Side-chain swaps in a minibinder against ribosomal RNA large subunit methyltransferase H

The target was ribosomal RNA large subunit methyltransferase H from Flavobacteriales.

Target sequence: MNINLIVIGKTDQAAIKTLIADYKKRINHFAKFSILEIPDVRVSKKTSTKEQKRLEAEELEKYIDKSHITILLDEKGKEYTSQQFAQLLQKQMNTGIKTLNFIIGGPFGFDQRFYDAKYPQLAFSKMTFSHQMIRIFVTEQIYRGFTILNNLPYHHN

Starting binder sequence: SEREFRARLFEIGLALLEAEKRGKISEEFLEEIERFLERYAEAHGDDYGLTEEEARRIYEEVREEIRREVASR

All structures and binding outcomes here were computed, and none was checked by experiment.

1. The L16V/R22M/R39K candidate was predicted to bind less strongly than its parent, the starting design. The swaps shortened a hydrophobic side chain in helix 1, removed a charge from the following loop and exchanged one basic residue for another in helix 2. Neither binder had a reliable placement on the target, so no contact could explain the decline.

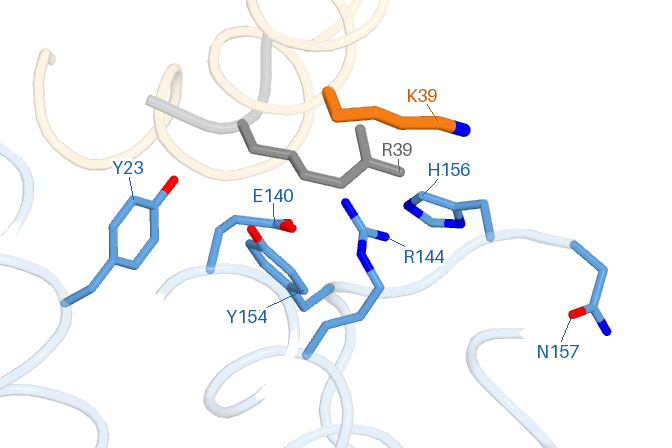
R39K near target Tyr23, Glu140, Arg144 and Tyr154, with the old side chain gray, the new one orange and target residues blue. Here and below, any dashes link polar atoms that lie close in one sampled model; the discussion ignores those that don't recur across predictions.

2. Predicted affinity after A15V/I33K/A43L was lower. Two binder alanines, one in each helix, became bulkier, and a hydrophobic position in helix 2 became charged. The placement remained uncertain, leaving the cause unresolved.

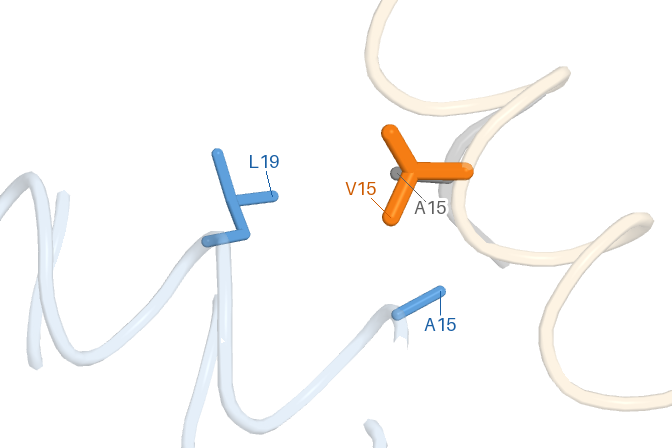
A15V near target Ala15 and Leu19, with the old binder laid onto the new pose.

3. With L16Y/E28N/R39N, modelled engagement with the target faded. This candidate added an aromatic ring to helix 1 and replaced two charges in helix 2 with neutral amides, but it too lacked a dependable binding mode to interpret.

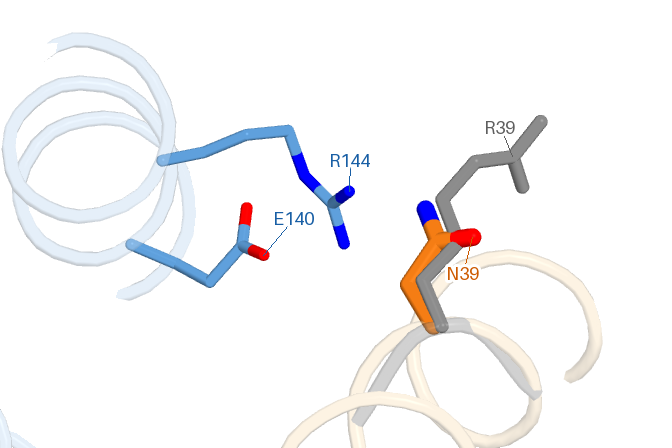
R39N near target Glu140 and Arg144, with the old binder superimposed on the new pose.

4. The single swap R22A left predicted binding about the same. Removing the long, basic side chain from the binder's loop did not settle its position on the target, and the starting design remained the parent.

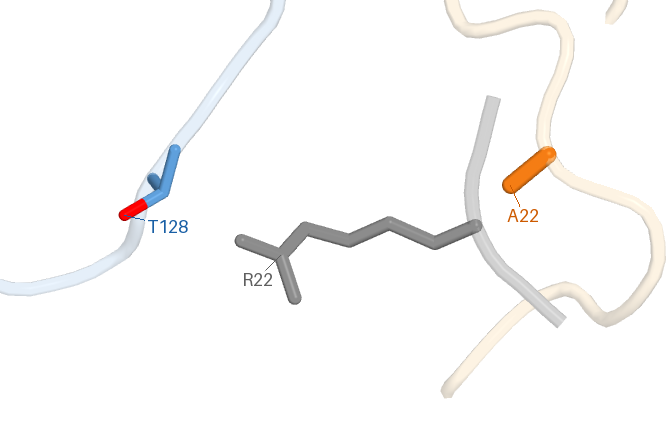
R22A beside target Thr128.

5. The A19Q/R22S/E32I candidate was predicted to bind more strongly, and it became the parent. A well-defined complex now appeared. Binder Gln19, in helix 1, lay against target Ile16, Gln132 and Met133 and hydrogen-bonded to Ser130. Binder Ile32, in helix 2, met target Met127, Phe129 and Phe137, a hydrophobic patch that plausibly suited it better than a charged glutamate. Binder Ser22 made no lasting contact. Because the swaps came together, their separate contributions were unknown.

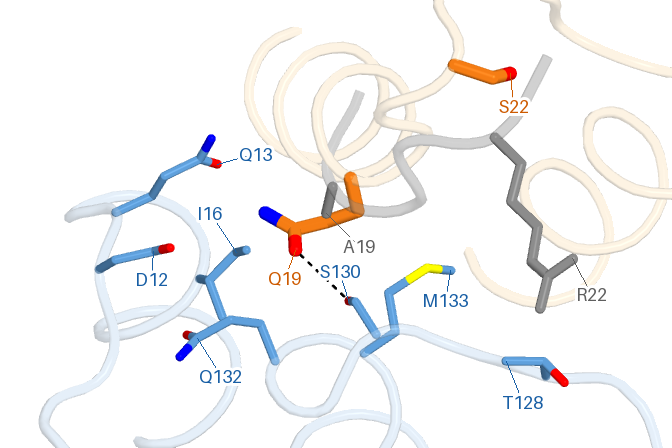
A19Q and R22S with target Gln13, Ile16, Thr128, Ser130, Gln132 and Met133.

6. Computed affinity following F29W/Y40R/D47P was much lower, and the placement became uncertain again. All three helix 2 residues had touched the target. Binder Phe29 had rested on target Met133, and binder Asp47 had formed a salt bridge with target Arg26. Binder Tyr40 had covered target Leu19, Asp22 and Tyr23, with hydrogen bonds to the last two. Losing that ring or placing proline in the helix could each have been costly.

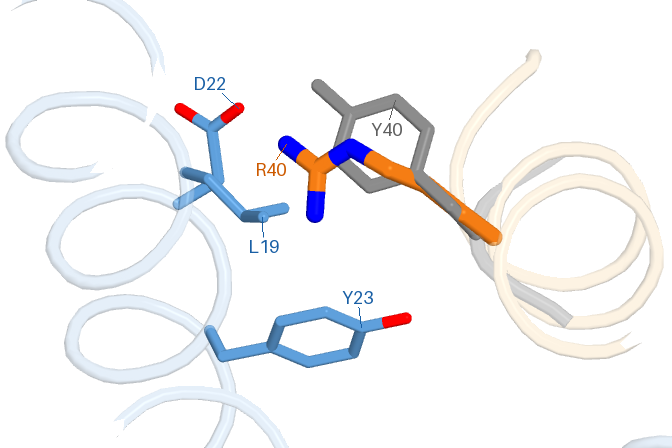
Y40R near target Leu19, Asp22 and Tyr23, with the candidate laid onto the parent's pose.

7. With R8Y/H44I/D46Q, predicted engagement fell sharply, and no reliable complex remained. In helix 1 of the parent, Arg8 had hydrogen-bonded to target Thr18 and paired with target Asp22. In helix 2, His44 had lain against target Asp22 and Tyr23, while Asp46 had paired with target Arg26. Removing two salt bridges and a ring at once may have left this end of the interface too little support.

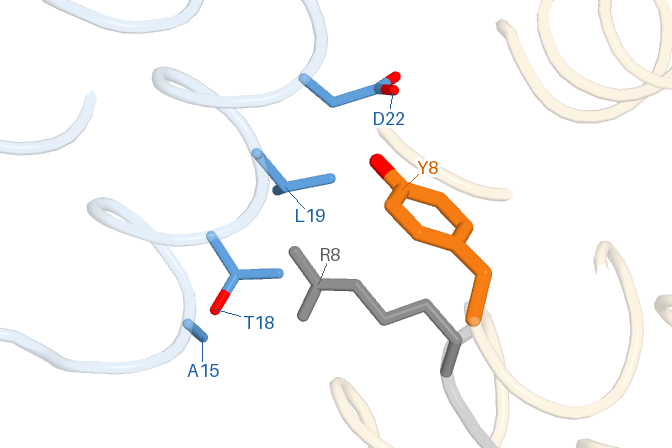
R8Y with target Ala15, Thr18, Leu19 and Asp22.

8. The swaps R8Y/E42H/A43V brought a decline in predicted binding. Binder Tyr8 still touched target Thr18 and hydrogen-bonded to the backbone of Ala15 and Leu19, but the salt bridge to Asp22 was gone. Binder position 42 went from grazing target Tyr154 to grazing Asn157. Binder Val43 kept alanine's backbone hydrogen bond to target Arg26 and its contact with Tyr154, adding packing against Arg26 and Tyr143. The lost charge pair or crowding at position 43 may have outweighed these additions.

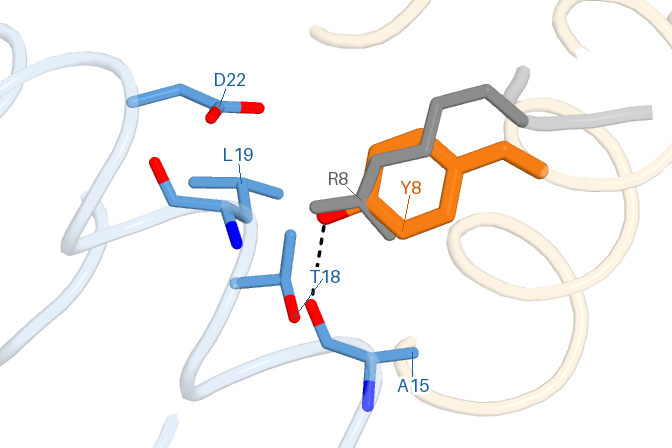
R8Y beside target Ala15, Thr18, Leu19 and Asp22.

9. The Q19R/E38Q candidate was predicted to bind far less strongly and had no dependable placement. Binder Glu38 had made no steady contact, whereas binder Gln19 had fitted among target Ile16, Ser130, Gln132 and Met133. A longer, charged arginine in that uncharged site was the likelier cause, although it was not tested alone.

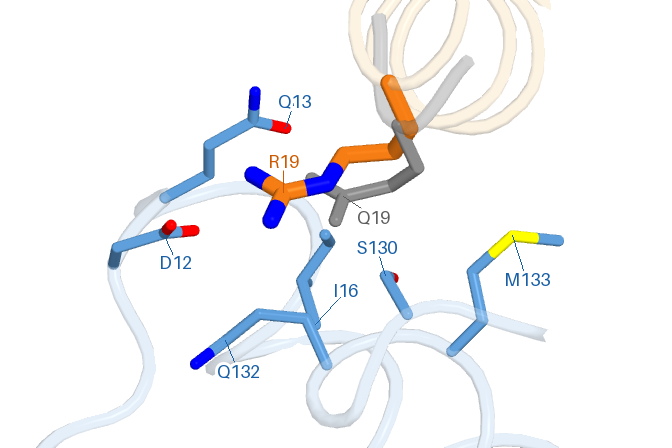
Q19R near target Ile16, Ser130, Gln132 and Met133, with the candidate overlaid on the parent's pose.

10. Predicted affinity after S1G/E42D was higher, and both swaps were carried forward. The binder's first residue had no steady target contact in either form. In helix 2, Glu42 had only brushed target Tyr154, while the shorter Asp42 packed against it with the same charge. That closer fit may have helped, but it was a modest change and was not separated from S1G.

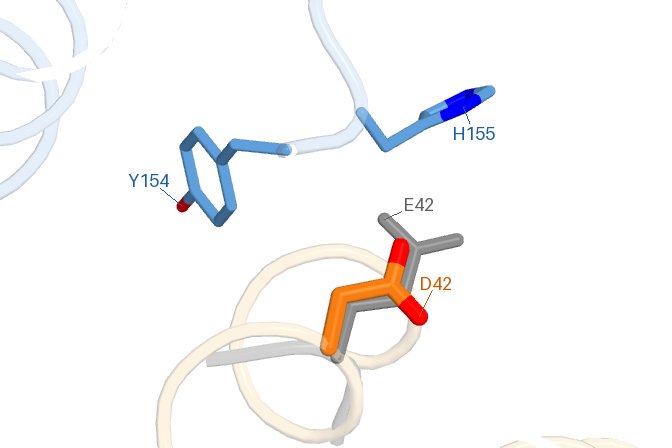
E42D with target Tyr154 and His155.

11. With E18S/F36L/D46R, modelled engagement weakened greatly. Binder Ser18 lost glutamate's hydrogen bond to target Gln13. In mid-helix 2, Leu36 kept phenylalanine's contacts with target Leu19, Tyr23, Ile136 and Glu140 but no longer reached Phe137. Binder Arg46 replaced the acidic partner of target Arg26 with a like charge and made no steady contact. The salt bridge from binder Arg8 to target Asp22 also disappeared, and a few new contacts elsewhere evidently did not compensate.

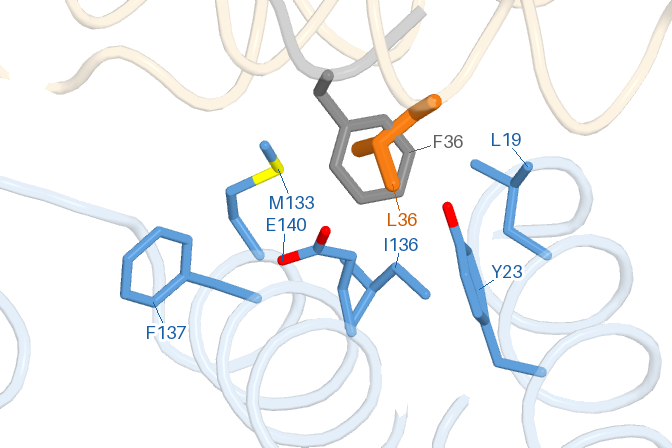
F36L among target Leu19, Tyr23, Met133, Ile136, Phe137 and Glu140.

12. The single swap D47E caused a large decline in predicted binding. Binder Asp47 had paired with both Lys25 and Arg26 of the target, while glutamate retained only Arg26. Binder His44 gained contacts, but binder Arg8 lost its hydrogen bond to target Thr18, binder Phe36 left target Tyr23, and binder Arg39 left target Tyr154. Since the charge was unchanged, the extra methylene probably disturbed the fit well beyond its own site.

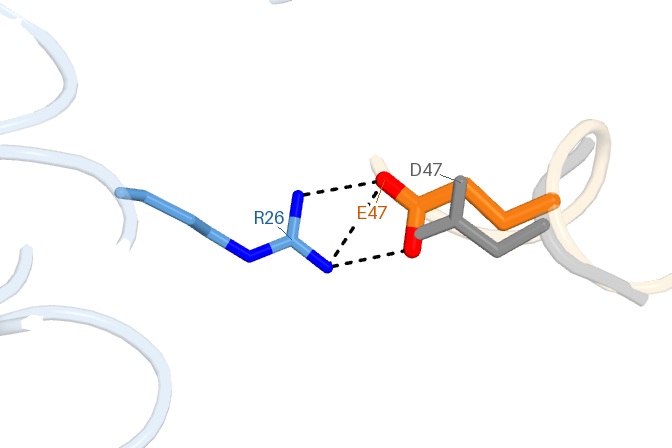
D47E beside target Arg26, with the old binder laid onto the new pose.

13. The F29W/E38D/R39A candidate was predicted to bind about as strongly as the parent, in a shifted pose, and was not kept. Binder Trp29 added target Phe129 to its contacts with Met127 and Met133, and binder Asp38 settled against target His155, which glutamate had only skimmed. Binder Arg39 had packed on target Arg144 and Tyr154 and hydrogen-bonded to the Asn157 backbone, despite sharing the charge of Arg144. Alanine instead met target Tyr23 and Arg26. Helix 1 gained packing but lost polar links to target Gln13 and Asp22, so gains and losses may have cancelled.

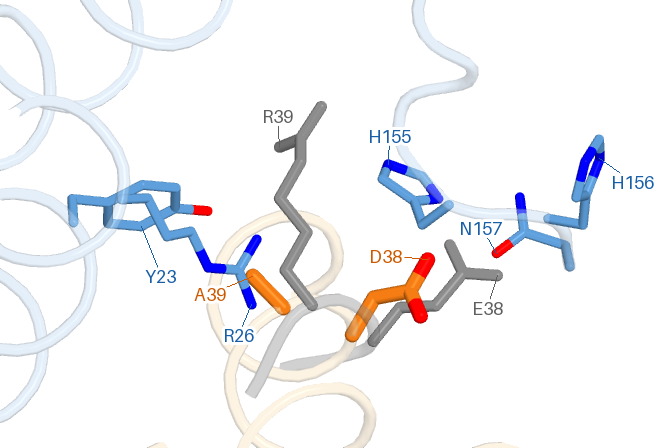
R39A and E38D near target Tyr23, Arg26, His155, His156 and Asn157, with the old binder superimposed on the new pose.

14. Computed affinity following E28A/E38K was much lower. In helix 2, Ala28 still touched target Met127, as glutamate had, and Lys38 gave up only a glancing contact with target His155. These local changes did not explain so large a drop. Further away, binder Glu11, Gln19 and Tyr40 lost packing on target Ala15, Gln132 and Asp22, respectively, suggesting a broader loosening after the removal of two acidic groups.

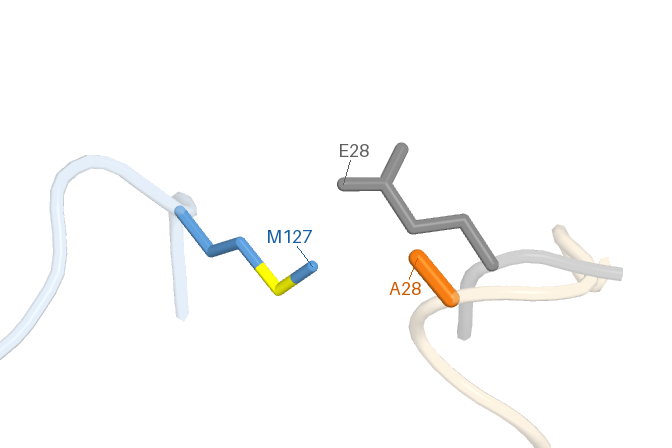
E28A beside target Met127.

15. With E38D/D47G, predicted engagement faded. Binder Asp38 gained packing and a hydrogen bond with target His156, but binder Gly47 forfeited the salt bridges to target Lys25 and Arg26. E38D had been tolerated in candidate 13, which pointed toward the glycine: it offered no charge and tends to loosen a helix.

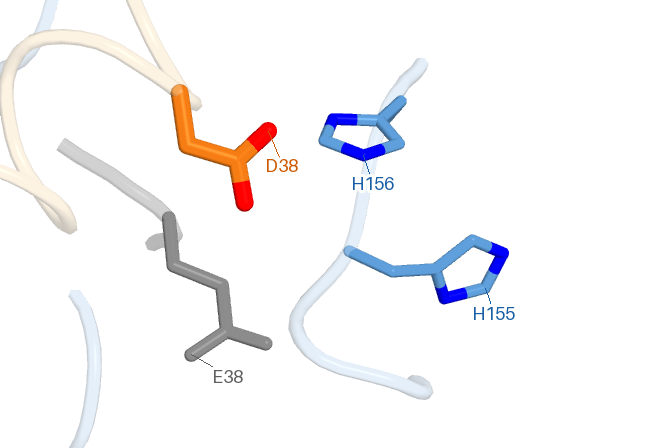
E38D with target His155 and His156.

16. The swaps E11I/A43T led to a decline in modelled binding. Binder Ile11, in helix 1, did not keep glutamate's contact with target Ala15. Binder Thr43 pressed on target Arg26 and Tyr143 but lost alanine's backbone hydrogen bond to Arg26 and its contact with Tyr154. Binder Asp42 also left target Tyr154, and binder Arg8 lost its hydrogen bond to target Thr18. As with valine, a branched side chain at position 43 may have been too bulky.

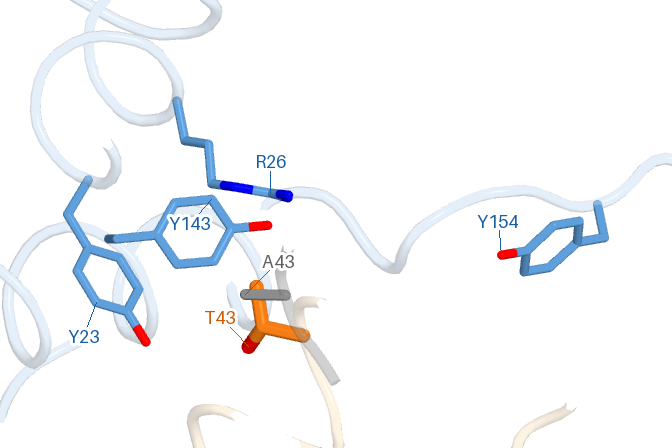
A43T among target Tyr23, Arg26, Tyr143 and Tyr154.

17. The E18L/R39D/H44K candidate was predicted to bind less strongly, and its pose shifted. Binder Leu18 could not supply the hydrogen bond to target Gln13. Binder Asp39 hydrogen-bonded to target Tyr23 and Tyr154 but traded a like-charge neighbor, Arg144, for another, Glu140. Binder Lys44 paired with target Asp22, yet lost histidine's packing on Tyr23 and Arg26 and sat near the positive Lys25. Binder Arg8 meanwhile lost its own bridge to target Asp22, so the new charge pair probably offered little net benefit.

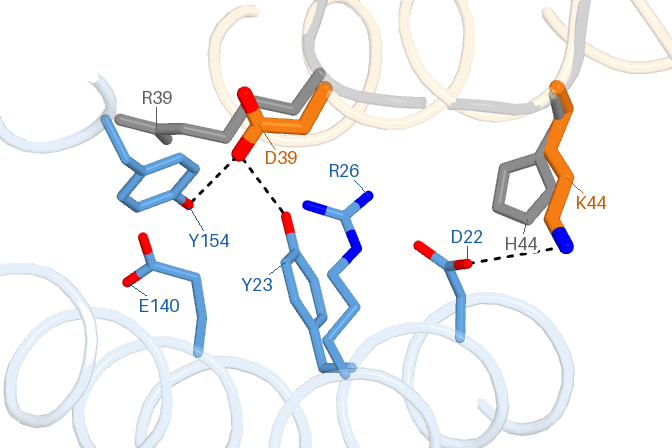
R39D and H44K near target Asp22, Tyr23, Arg26, Glu140 and Tyr154, with the old binder laid onto the new pose.

18. Predicted affinity after H44F was much higher, and this candidate became the parent. Binder Phe44 touched the same target residues as histidine, namely Asp22, Tyr23 and Arg26, so the gain involved no new partner. Its larger, nonpolar ring probably covered the tyrosine and the aliphatic part of the arginine better, without burying polar atoms. The improvement came even though binder Asp42 lost its packing on target Tyr154.

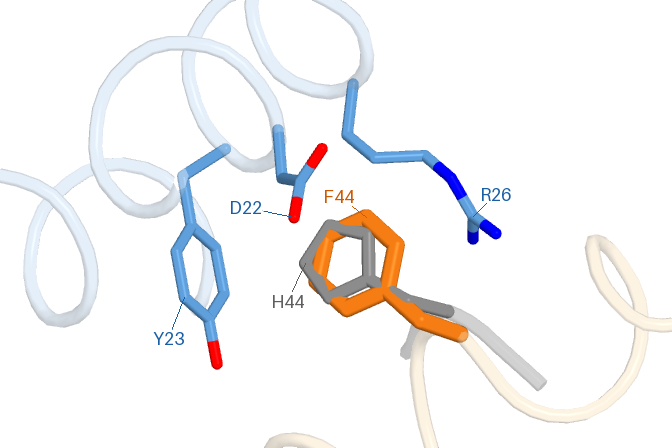
H44F with target Asp22, Tyr23 and Arg26.

19. With E11V/A43Q/D47E, modelled engagement fell steeply, and the complex could no longer be placed reliably. In the parent, Glu11 had touched target Ala15, Ala43 had contacted target Arg26 and Tyr154, and Asp47 had paired with target Arg26. D47E had already been damaging alone, and enlarging position 43 may have added to the loss.

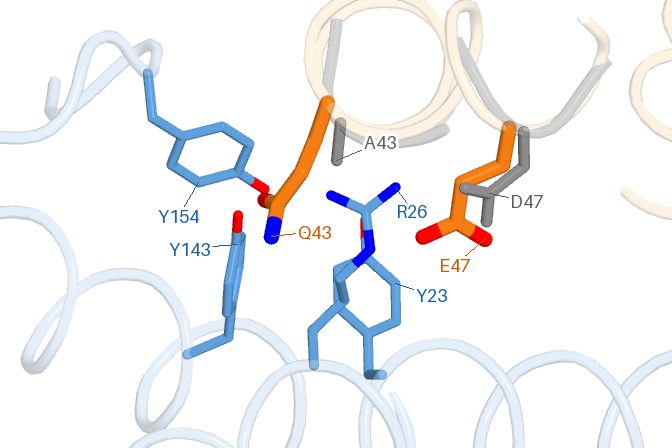
A43Q and D47E near target Tyr23, Arg26, Tyr143 and Tyr154, with the candidate overlaid on the parent's pose.

The best design was candidate 18, carrying S1G/A19Q/R22S/E32I/E42D/H44F. It had a well-defined modelled interface and was predicted to bind far better than the starting design.

Final binder sequence: GEREFRARLFEIGLALLEQEKSGKISEEFLEIIERFLERYADAFGDDYGLTEEEARRIYEEVREEIRREVASR

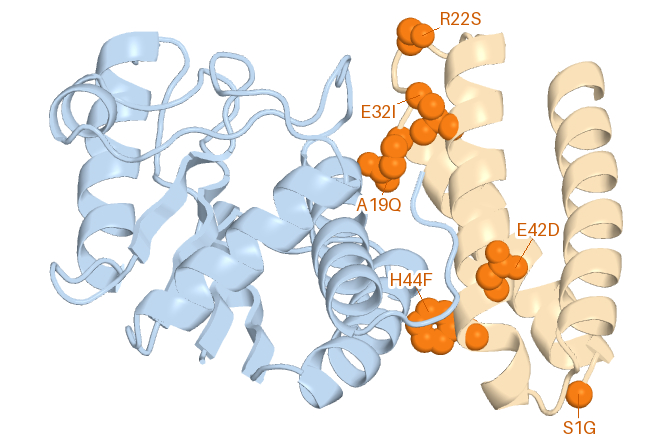
The final complex, with the target pale blue, the binder pale orange and side chains that differ from the start shown as orange spheres.

The predictions favored a hydrophobic, largely aromatic face on binder helix 2. Phe29 and Ile32 covered the target patch formed by Phe129, Met133 and Phe137, while Phe36 and Tyr40 shared target Leu19 and Tyr23, with Phe36 also reaching Ile136 and Phe137. Phenylalanine at binder position 44, against target Asp22, Tyr23 and Arg26, gave the only gain traced to a single swap. In helix 1, Ile12 and Leu16 extended this face onto target Leu19 and Met133.

Around this core, the predictions favored matched polar groups. On the binder, these were a neutral Gln19 for target Ser130, Glu18 for target Gln13, Arg8 for target Thr18 and Asp22, and the short acids Asp46 and Asp47 for target Arg26. A small alanine was preferred at binder position 43, while positions 29 and 39 tolerated change in one combination.

The clearest swap to avoid was lengthening binder Asp47 to glutamate. On weaker evidence from combined swaps, the predictions also disfavored enlarging binder Ala43, charging position 19, replacing the rings at 36, 40 or 44 with nonaromatic side chains, and removing the charged partners of target Asp22 and Arg26.